Interviewer: A tryptophan sits in a loop at the centre of this site, on the LytR C-terminal domain-containing protein from Micromonospora sediminicola. The binder is a 63-residue minibinder.

The target sequence is: MGGGRSGGRSRTWWTAGLTLVVGLVGCESSKETDPVPSASNAPQVGAVPATPGCPAGFVGARIWAPGREDTKISIVNASGHANRGAVVASELRTFRFEVLAVTQAPEVHDGVAVLRYGPQTVGAAWNLQAFFPDGVTLQFELRRVDDVVEVAIGKRFSQLPDITEVNQATAKLPLPTAPPGTCPIPPI

The starting binder is: SIAATIRRARERFARGARRQLQLLLNALGGDATEEQKEEKRQRVAENLERQFGLWLDSYLAAQ

Structure prediction before any mutation:
Amino acid sequence: MGGGRSGGRSRTWWTAGLTLVVGLVGCESSKETDPVPSASNAPQVGAVPATPGCPAGFVGARIWAPGREDTKISIVNASGHANRGAVVASELRTFRFEVLAVTQAPEVHDGVAVLRYGPQTVGAAWNLQAFFPDGVTLQFELRRVDDVVEVAIGKRFSQLPDITEVNQATAKLPLPTAPPGTCPIPPI
Amino acid sequence: SIAATIRRARERFARGARRQLQLLLNALGGDATEEQKEEKRQRVAENLERQFGLWLDSYLAAQ
């Protein structure tokens, strides 16, 4: 597989994998039990809007990572350093992320970073965590209905990794799965 | 129609899976072994099967 993409084995696997999905349209019984409900819904403040194609009480989740240029970020500077949020925003934009805003936190966060995301951004958050290989807290929020990942930069943040380090971290990530209270929906 | 909706959803899931796999293969780099690449292909295919199957079951139950 050296060249990876010539008419060798990688194309065969892609076709076989997609063919397996086609077979699933016909009759695939879930190999898993129903998703285990979690306490992410207690107490429920107002009804979460139903997502077409999800069972009642479940929110549709976009599990696959979009491209970086389709990933929207809002940065919260909780580092205690006045310029840190703007620097991180500039660097993430160099990686082609769409940084919509930089705001300042009222208090310093003691860790490296927090990713706050919702059902529409599960895949985006999965991709973003590779940019914080020294530590990141993932905070899934079932009621966060927008398409923006909030990145809170803490006081232990030092610098973003270079592309080689990002690639190494990405290669080690487990694949994303549907968080409790959600069902997978087709990506955009 | 129901069949058309399922077909379009399958195509969208497949596109997402292809994007995911490309990200992982690029991340492995040019010196990755064939075994490393095949492991990523297998995991993405399994995750695609799982996610599409869950969506399909939910969609049909709501019809």

How do they meet?

Designer: That tryptophan is the target's W64, and both binder helices lie against it, through A17 and Q20 on the first and V44, N47, L48 and Q51 on the second. Nearby, binder R12 and F13 cover a proline-rich target stretch from P184 to P187. Everything I say about structure and binding comes from computed predictions, not measurements.

Interviewer: In your opinion, does R12Y push the binder's predicted affinity up or down?

Designer: Down. In the first helix, R12 rests on target P186 and P187 and hydrogen bonds to their backbone. Tyrosine keeps the packing but loses the hydrogen bonding, and the pose shifts. I infer that bonding to this backbone is worth more than relieving the like-charge approach to target R62. The starting binder remains the working design.

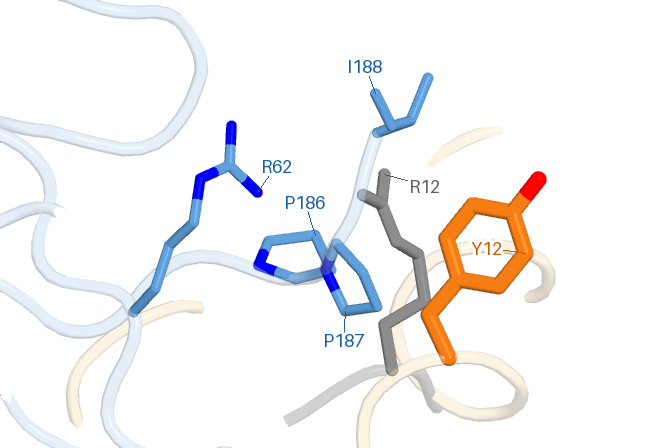
R12Y beside target R62 and P186 to I188, with the old side chain gray, the new one orange and target residues blue. These views use one predicted model apiece and draw its polar contacts as dashes; the discussion ignores those that don't recur across predictions.

Interviewer: Does the F13M and E38D variant lose or gain affinity relative to the working design?

Designer: Neither gain nor loss is predicted. F13 spans target P184 to P187, while methionine reaches only I185 and P186. Position 38, in the second helix, has no lasting contact either way. A flexible hydrophobic side chain may cover enough of this patch, but the pair is not kept.

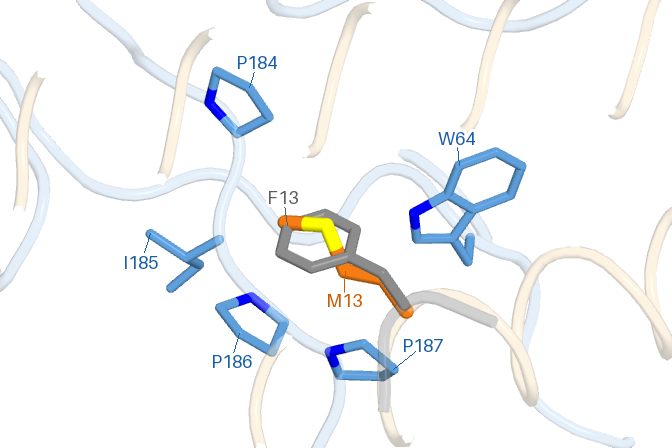
F13M with target W64 and P184 to P187.

Interviewer: How do R18L, L25V and E34Q change binding?

Designer: They leave predicted binding about as it is. Binder R18 only grazes target L18, and leucine gives that up. Positions 25 and 34 make no steady contact before or after, so little is at stake. None is retained.

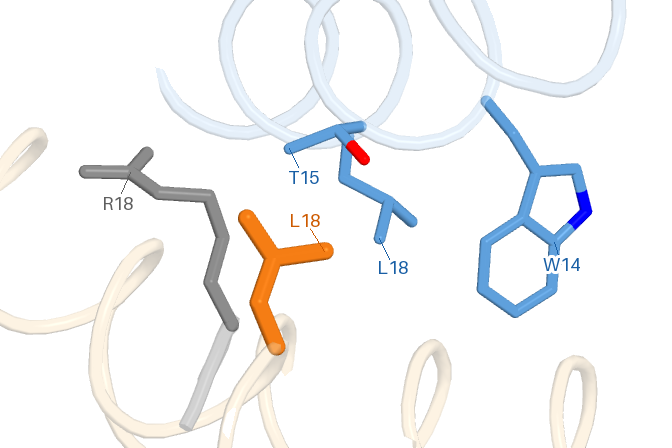
R18L near target W14, T15 and L18.

Interviewer: Would G30P, R43E and E49Q together be a step backward?

Designer: No, a predicted step forward, and they enter the working design. In the second helix, E49 only brushes target V21 and E28, whereas Q49 settles against target L20. Position 43 largely lets go of target L175, and P30, in the binder's loop, stays clear of the target. Removing a negative charge near E28 could help, as could stiffening the loop, but this trial cannot divide the credit.

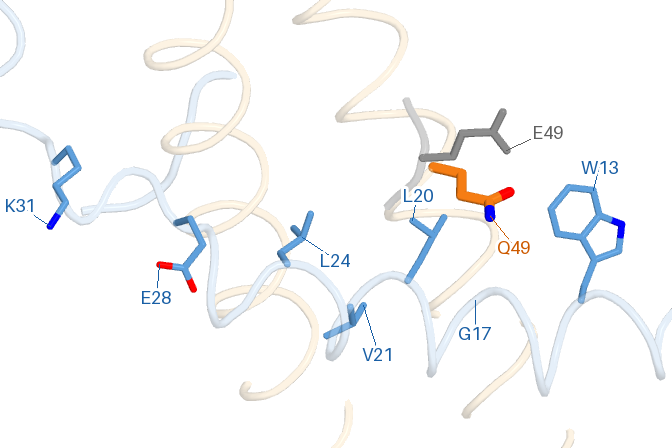
E49Q among target residues including L20, V21 and E28.

Interviewer: Is binding better after L28I, or not?

Designer: Not better; essentially unchanged in the prediction. Leucine and isoleucine, in the first helix, both just skim target A171. Moving a branch probably matters little at so light a contact, and L28 stays.

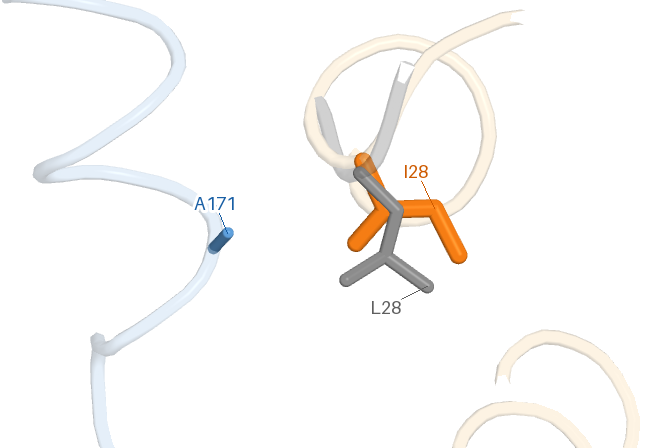
L28I beside target A171.

Interviewer: Do E11Y, L23M and E38R push affinity up or down?

Designer: Neither direction, the prediction suggests. The longer methionine rests on target A65, which L23 hardly reaches, and binder R15 gains a hydrogen bond to the backbone of target I188. Positions 11 and 38 remain out of steady contact. The added contacts bring no clear benefit, so the working design stands.

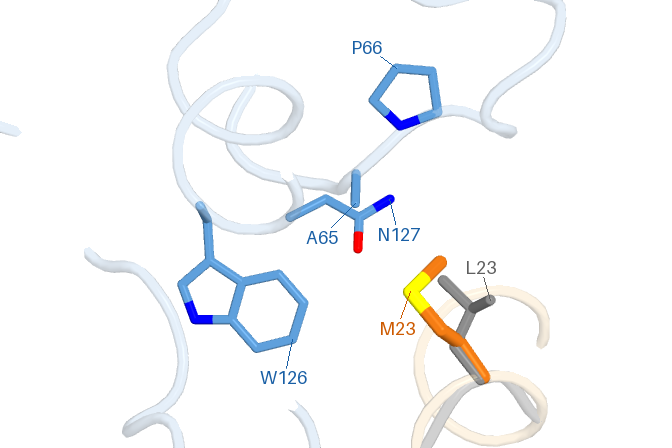
L23M near target A65, P66, W126 and N127, with the old binder laid onto the new pose.

Interviewer: Does the N47H variant lose or gain affinity?

Designer: It gains a great deal of predicted affinity. In the working design, N47 of the second helix lies on target L175 and hydrogen bonds to the backbone of P176. Histidine does both and also meets W64. As the pose adjusts, binder Q20 gains a hydrogen bond to the backbone of target A65, while F13 leaves P187 and Q51 leaves W64. A ring that can both pack and hydrogen bond plausibly suits this spot between greasy side chains and exposed backbone. H47 is carried forward.

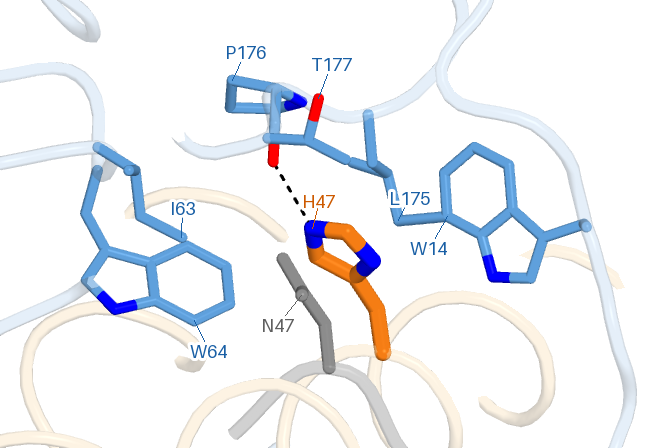
N47H among target residues including W64, L175 and P176.

Interviewer: Briefly, how does E43K change binding?

Designer: It leaves modelled binding much as it is. Glutamate and lysine both make only glancing contact with target L175. Since reversing the charge does so little, I infer that charge is not decisive here. E43 remains.

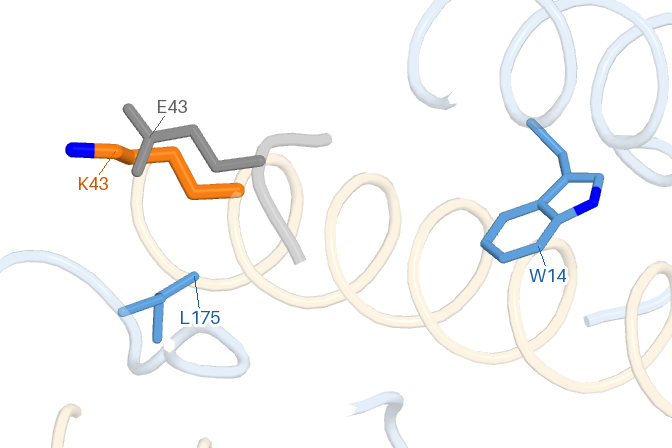
E43K with target W14 and L175.

Interviewer: Would R12F be a step backward?

Designer: Yes, predicted binding worsens sharply. Phenylalanine still lies on target P186 and P187, but cannot make arginine's hydrogen bond to the P187 backbone. A new backbone hydrogen bond between binder Y59 and target G53 evidently does not compensate. As with tyrosine, packing alone seems insufficient, and R12 is kept.

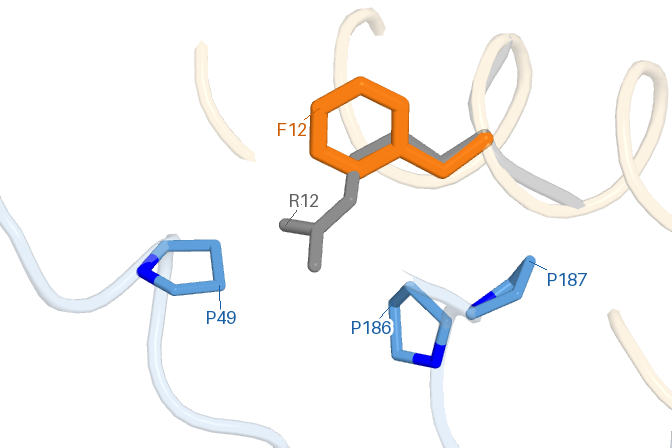
R12F near target P49, P186 and P187, with the old binder laid onto the new pose.

Interviewer: Is binding better after R18K?

Designer: Not better; about the same, as computed. Neither side chain holds a contact with the target from this first-helix position, and the positive charge is preserved. The replacement is set aside.

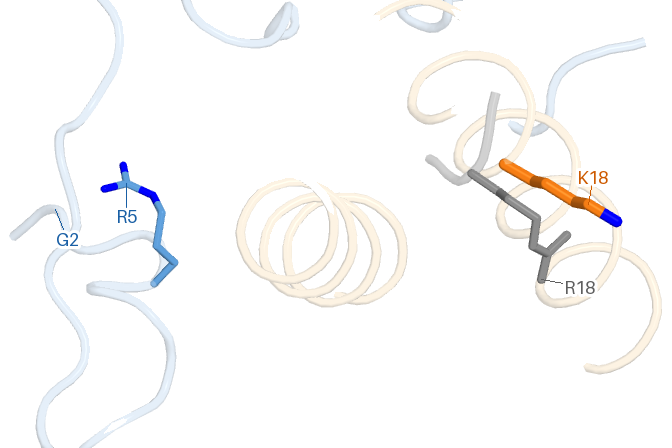
R18K with target G2 and R5.

Interviewer: Which way does N26H push affinity, up or down?

Designer: Neither, by the prediction. Asparagine and histidine both just brush target N167, although binder L23 now rests on target T170. Position 26 seems too peripheral for a ring to find much use, so N26 stays.

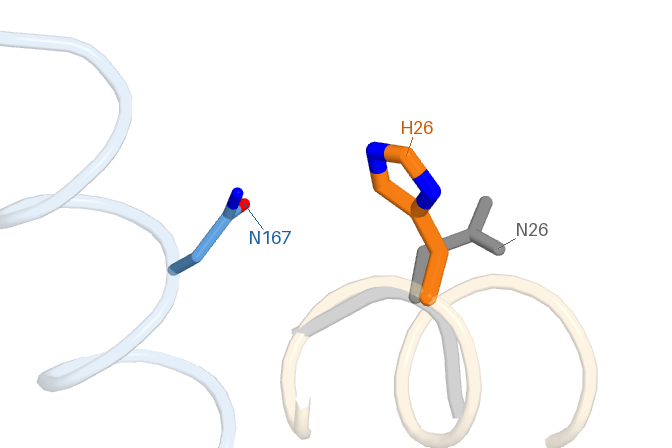
N26H beside target N167, with the old binder laid onto the new pose.

Interviewer: Does the variant with R15E, L28Q and R41E lose or gain affinity?

Designer: No real gain or loss is expected. Position 15 has no steady contact, and positions 28 and 41 give up faint ones with target A171 and M1. Binder L24 also leaves target T170, and K40 loses its hydrogen bond to the A171 backbone, so those contacts appear dispensable in this setting. The working design is unchanged.

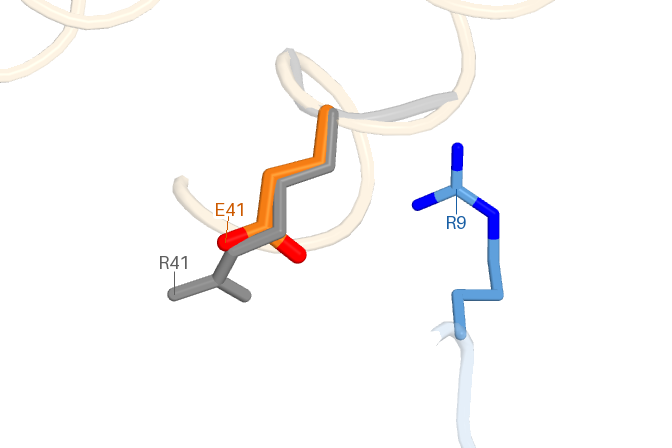
R41E near target R9, with the old binder laid onto the new pose.

Interviewer: How do E46D and H47N change binding?

Designer: They erode predicted binding severely and are dropped. Position 46 is out of contact in both forms. Asparagine at 47 touches target W64 and L175 and bonds to the P176 backbone just as histidine does, so its own contacts don't explain the fall. However, binder Q20 loses the bond to target A65 that arrived with histidine, and V44 slips off L175. Given the earlier N47H trial, I suspect the ring helps seat its neighbours, though E46D may contribute.

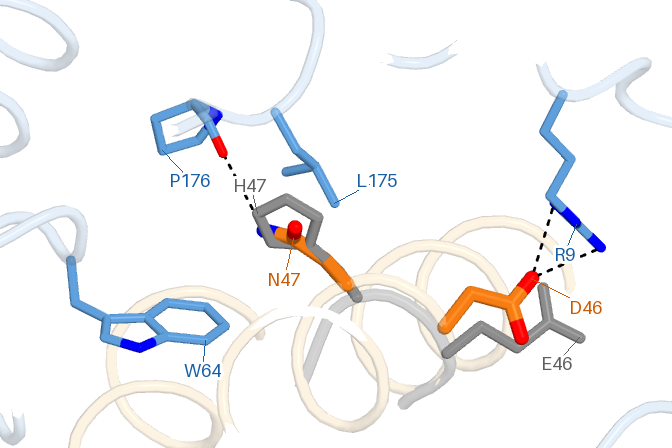
H47N and E46D with target R9, W64, L175 and P176, the old binder laid onto the new pose.

Interviewer: Would A9M with E43N be a step backward?

Designer: No, the prediction makes it a step forward, and both join the working design. In the first helix, A9 scarcely reaches target P186, while methionine lies against it. N43 only grazes L175, as glutamate does. Binder Q51 regains W64, while R12 stops packing on P187 and W55 leaves I185 and P186. Hydrophobic cover for the proline is a plausible reason, but neither replacement is tested alone.

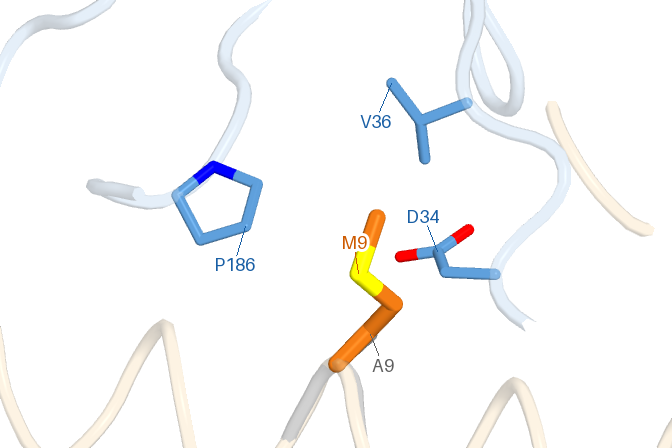
A9M near target D34, V36 and P186, with the old binder laid onto the new pose.

Interviewer: Is binding better after R10P, F13H and K40M, or not?

Designer: Not. It is predicted to be far worse. Histidine at 13 keeps target I185 and P186 but loses W64 and P184. M40 cannot make lysine's hydrogen bond to the A171 backbone, and binder M9 and W55 come off target P186 and G53. P10 has no steady target contact, but proline inside a helix tends to distort it. That distortion or a polar ring on a hydrophobic patch could be responsible; the three are inseparable here, and none is kept.

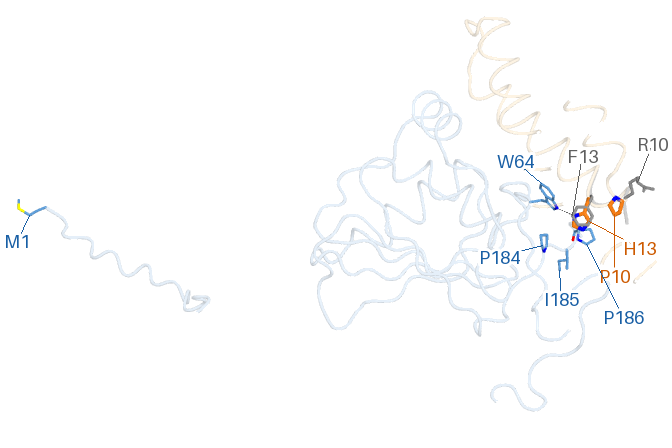
F13H and R10P with target M1, W64 and P184 to P186.

Interviewer: Do A27P and V44I push affinity up or down?

Designer: Far down, in the prediction, so both are discarded. A27 nestles against N167, T170 and A171 of a target helix, and proline loses T170. Binder L24 comes away from W126 and T170, and K40 loses its bond to A171. Isoleucine at 44 rests on L175 just as valine does. Proline disturbing the first helix is my likelier explanation, though the extra bulk at 44 is not ruled out.

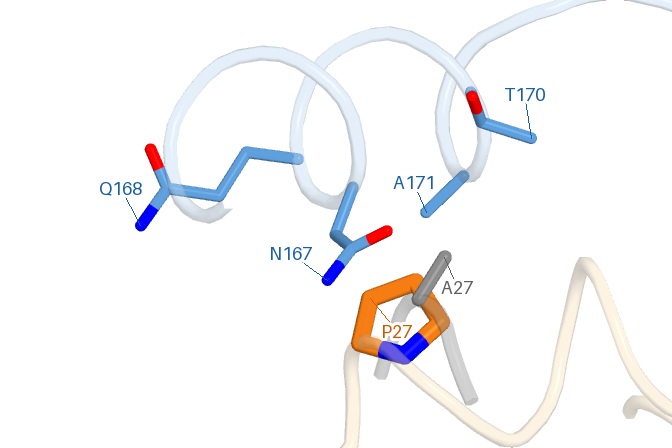
A27P against target N167, Q168, T170 and A171.

Interviewer: Does the L24Y and E38D variant lose or gain affinity?

Designer: Neither, as modelled. Tyrosine keeps target W126, trades T170 for A171 and L175, and hydrogen bonds to the backbone of L173 and L175. Meanwhile, the shorter D38 loses the salt bridge that E38 now makes with target R11, and binder Q20 leaves W126. Gains and losses may cancel, and the pair is not adopted.

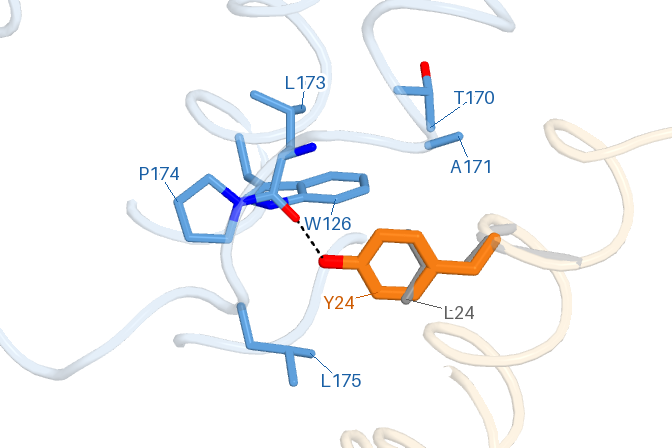
L24Y among target residues including W126, T170, L173 and L175, with the old binder laid onto the new pose.

Interviewer: Which design comes out best overall?

Designer: The one carrying A9M, G30P, R43N, N47H and E49Q. It is predicted to bind far better than the start, with a confidently modelled interface.

Its sequence is: SIAATIRRMRERFARGARRQLQLLLNALGPDATEEQKEEKRQNVAEHLQRQFGLWLDSYLAAQ

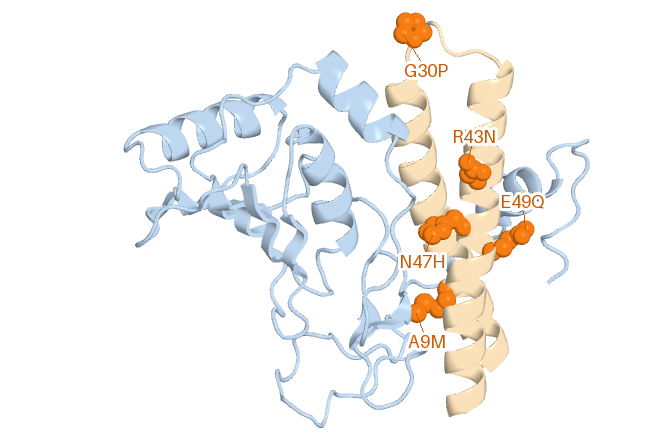
The whole final complex, with the target pale blue, the binder pale orange and side chains that differ from the start as orange spheres.

Interviewer: What does this target want from a binder?

Designer: The predictions favor surrounding target W64 with binder F13, A17, Q20, H47, L48 and Q51. The clearest preference is histidine over asparagine at 47, packing on W64 and L175 and bonding to the P176 backbone, with Q20 bonding to the backbone of A65. Along the target's proline-rich stretch, they favor arginine at 12 for backbone hydrogen bonding, a large hydrophobic side chain at 13 and, less certainly, methionine at 9. Against the target's helices, a small A27 and a bulky leucine or tyrosine at 24 fit.

They disfavor tyrosine or phenylalanine at 12 and, judging from combined replacements, proline within the first helix and perhaps histidine at 13. Peripheral positions such as 18, 26 and 28 tolerate the replacements tried but offer little. The pose shifts in every trial, and added contacts often bring no predicted gain, so each replacement is best judged across the whole interface.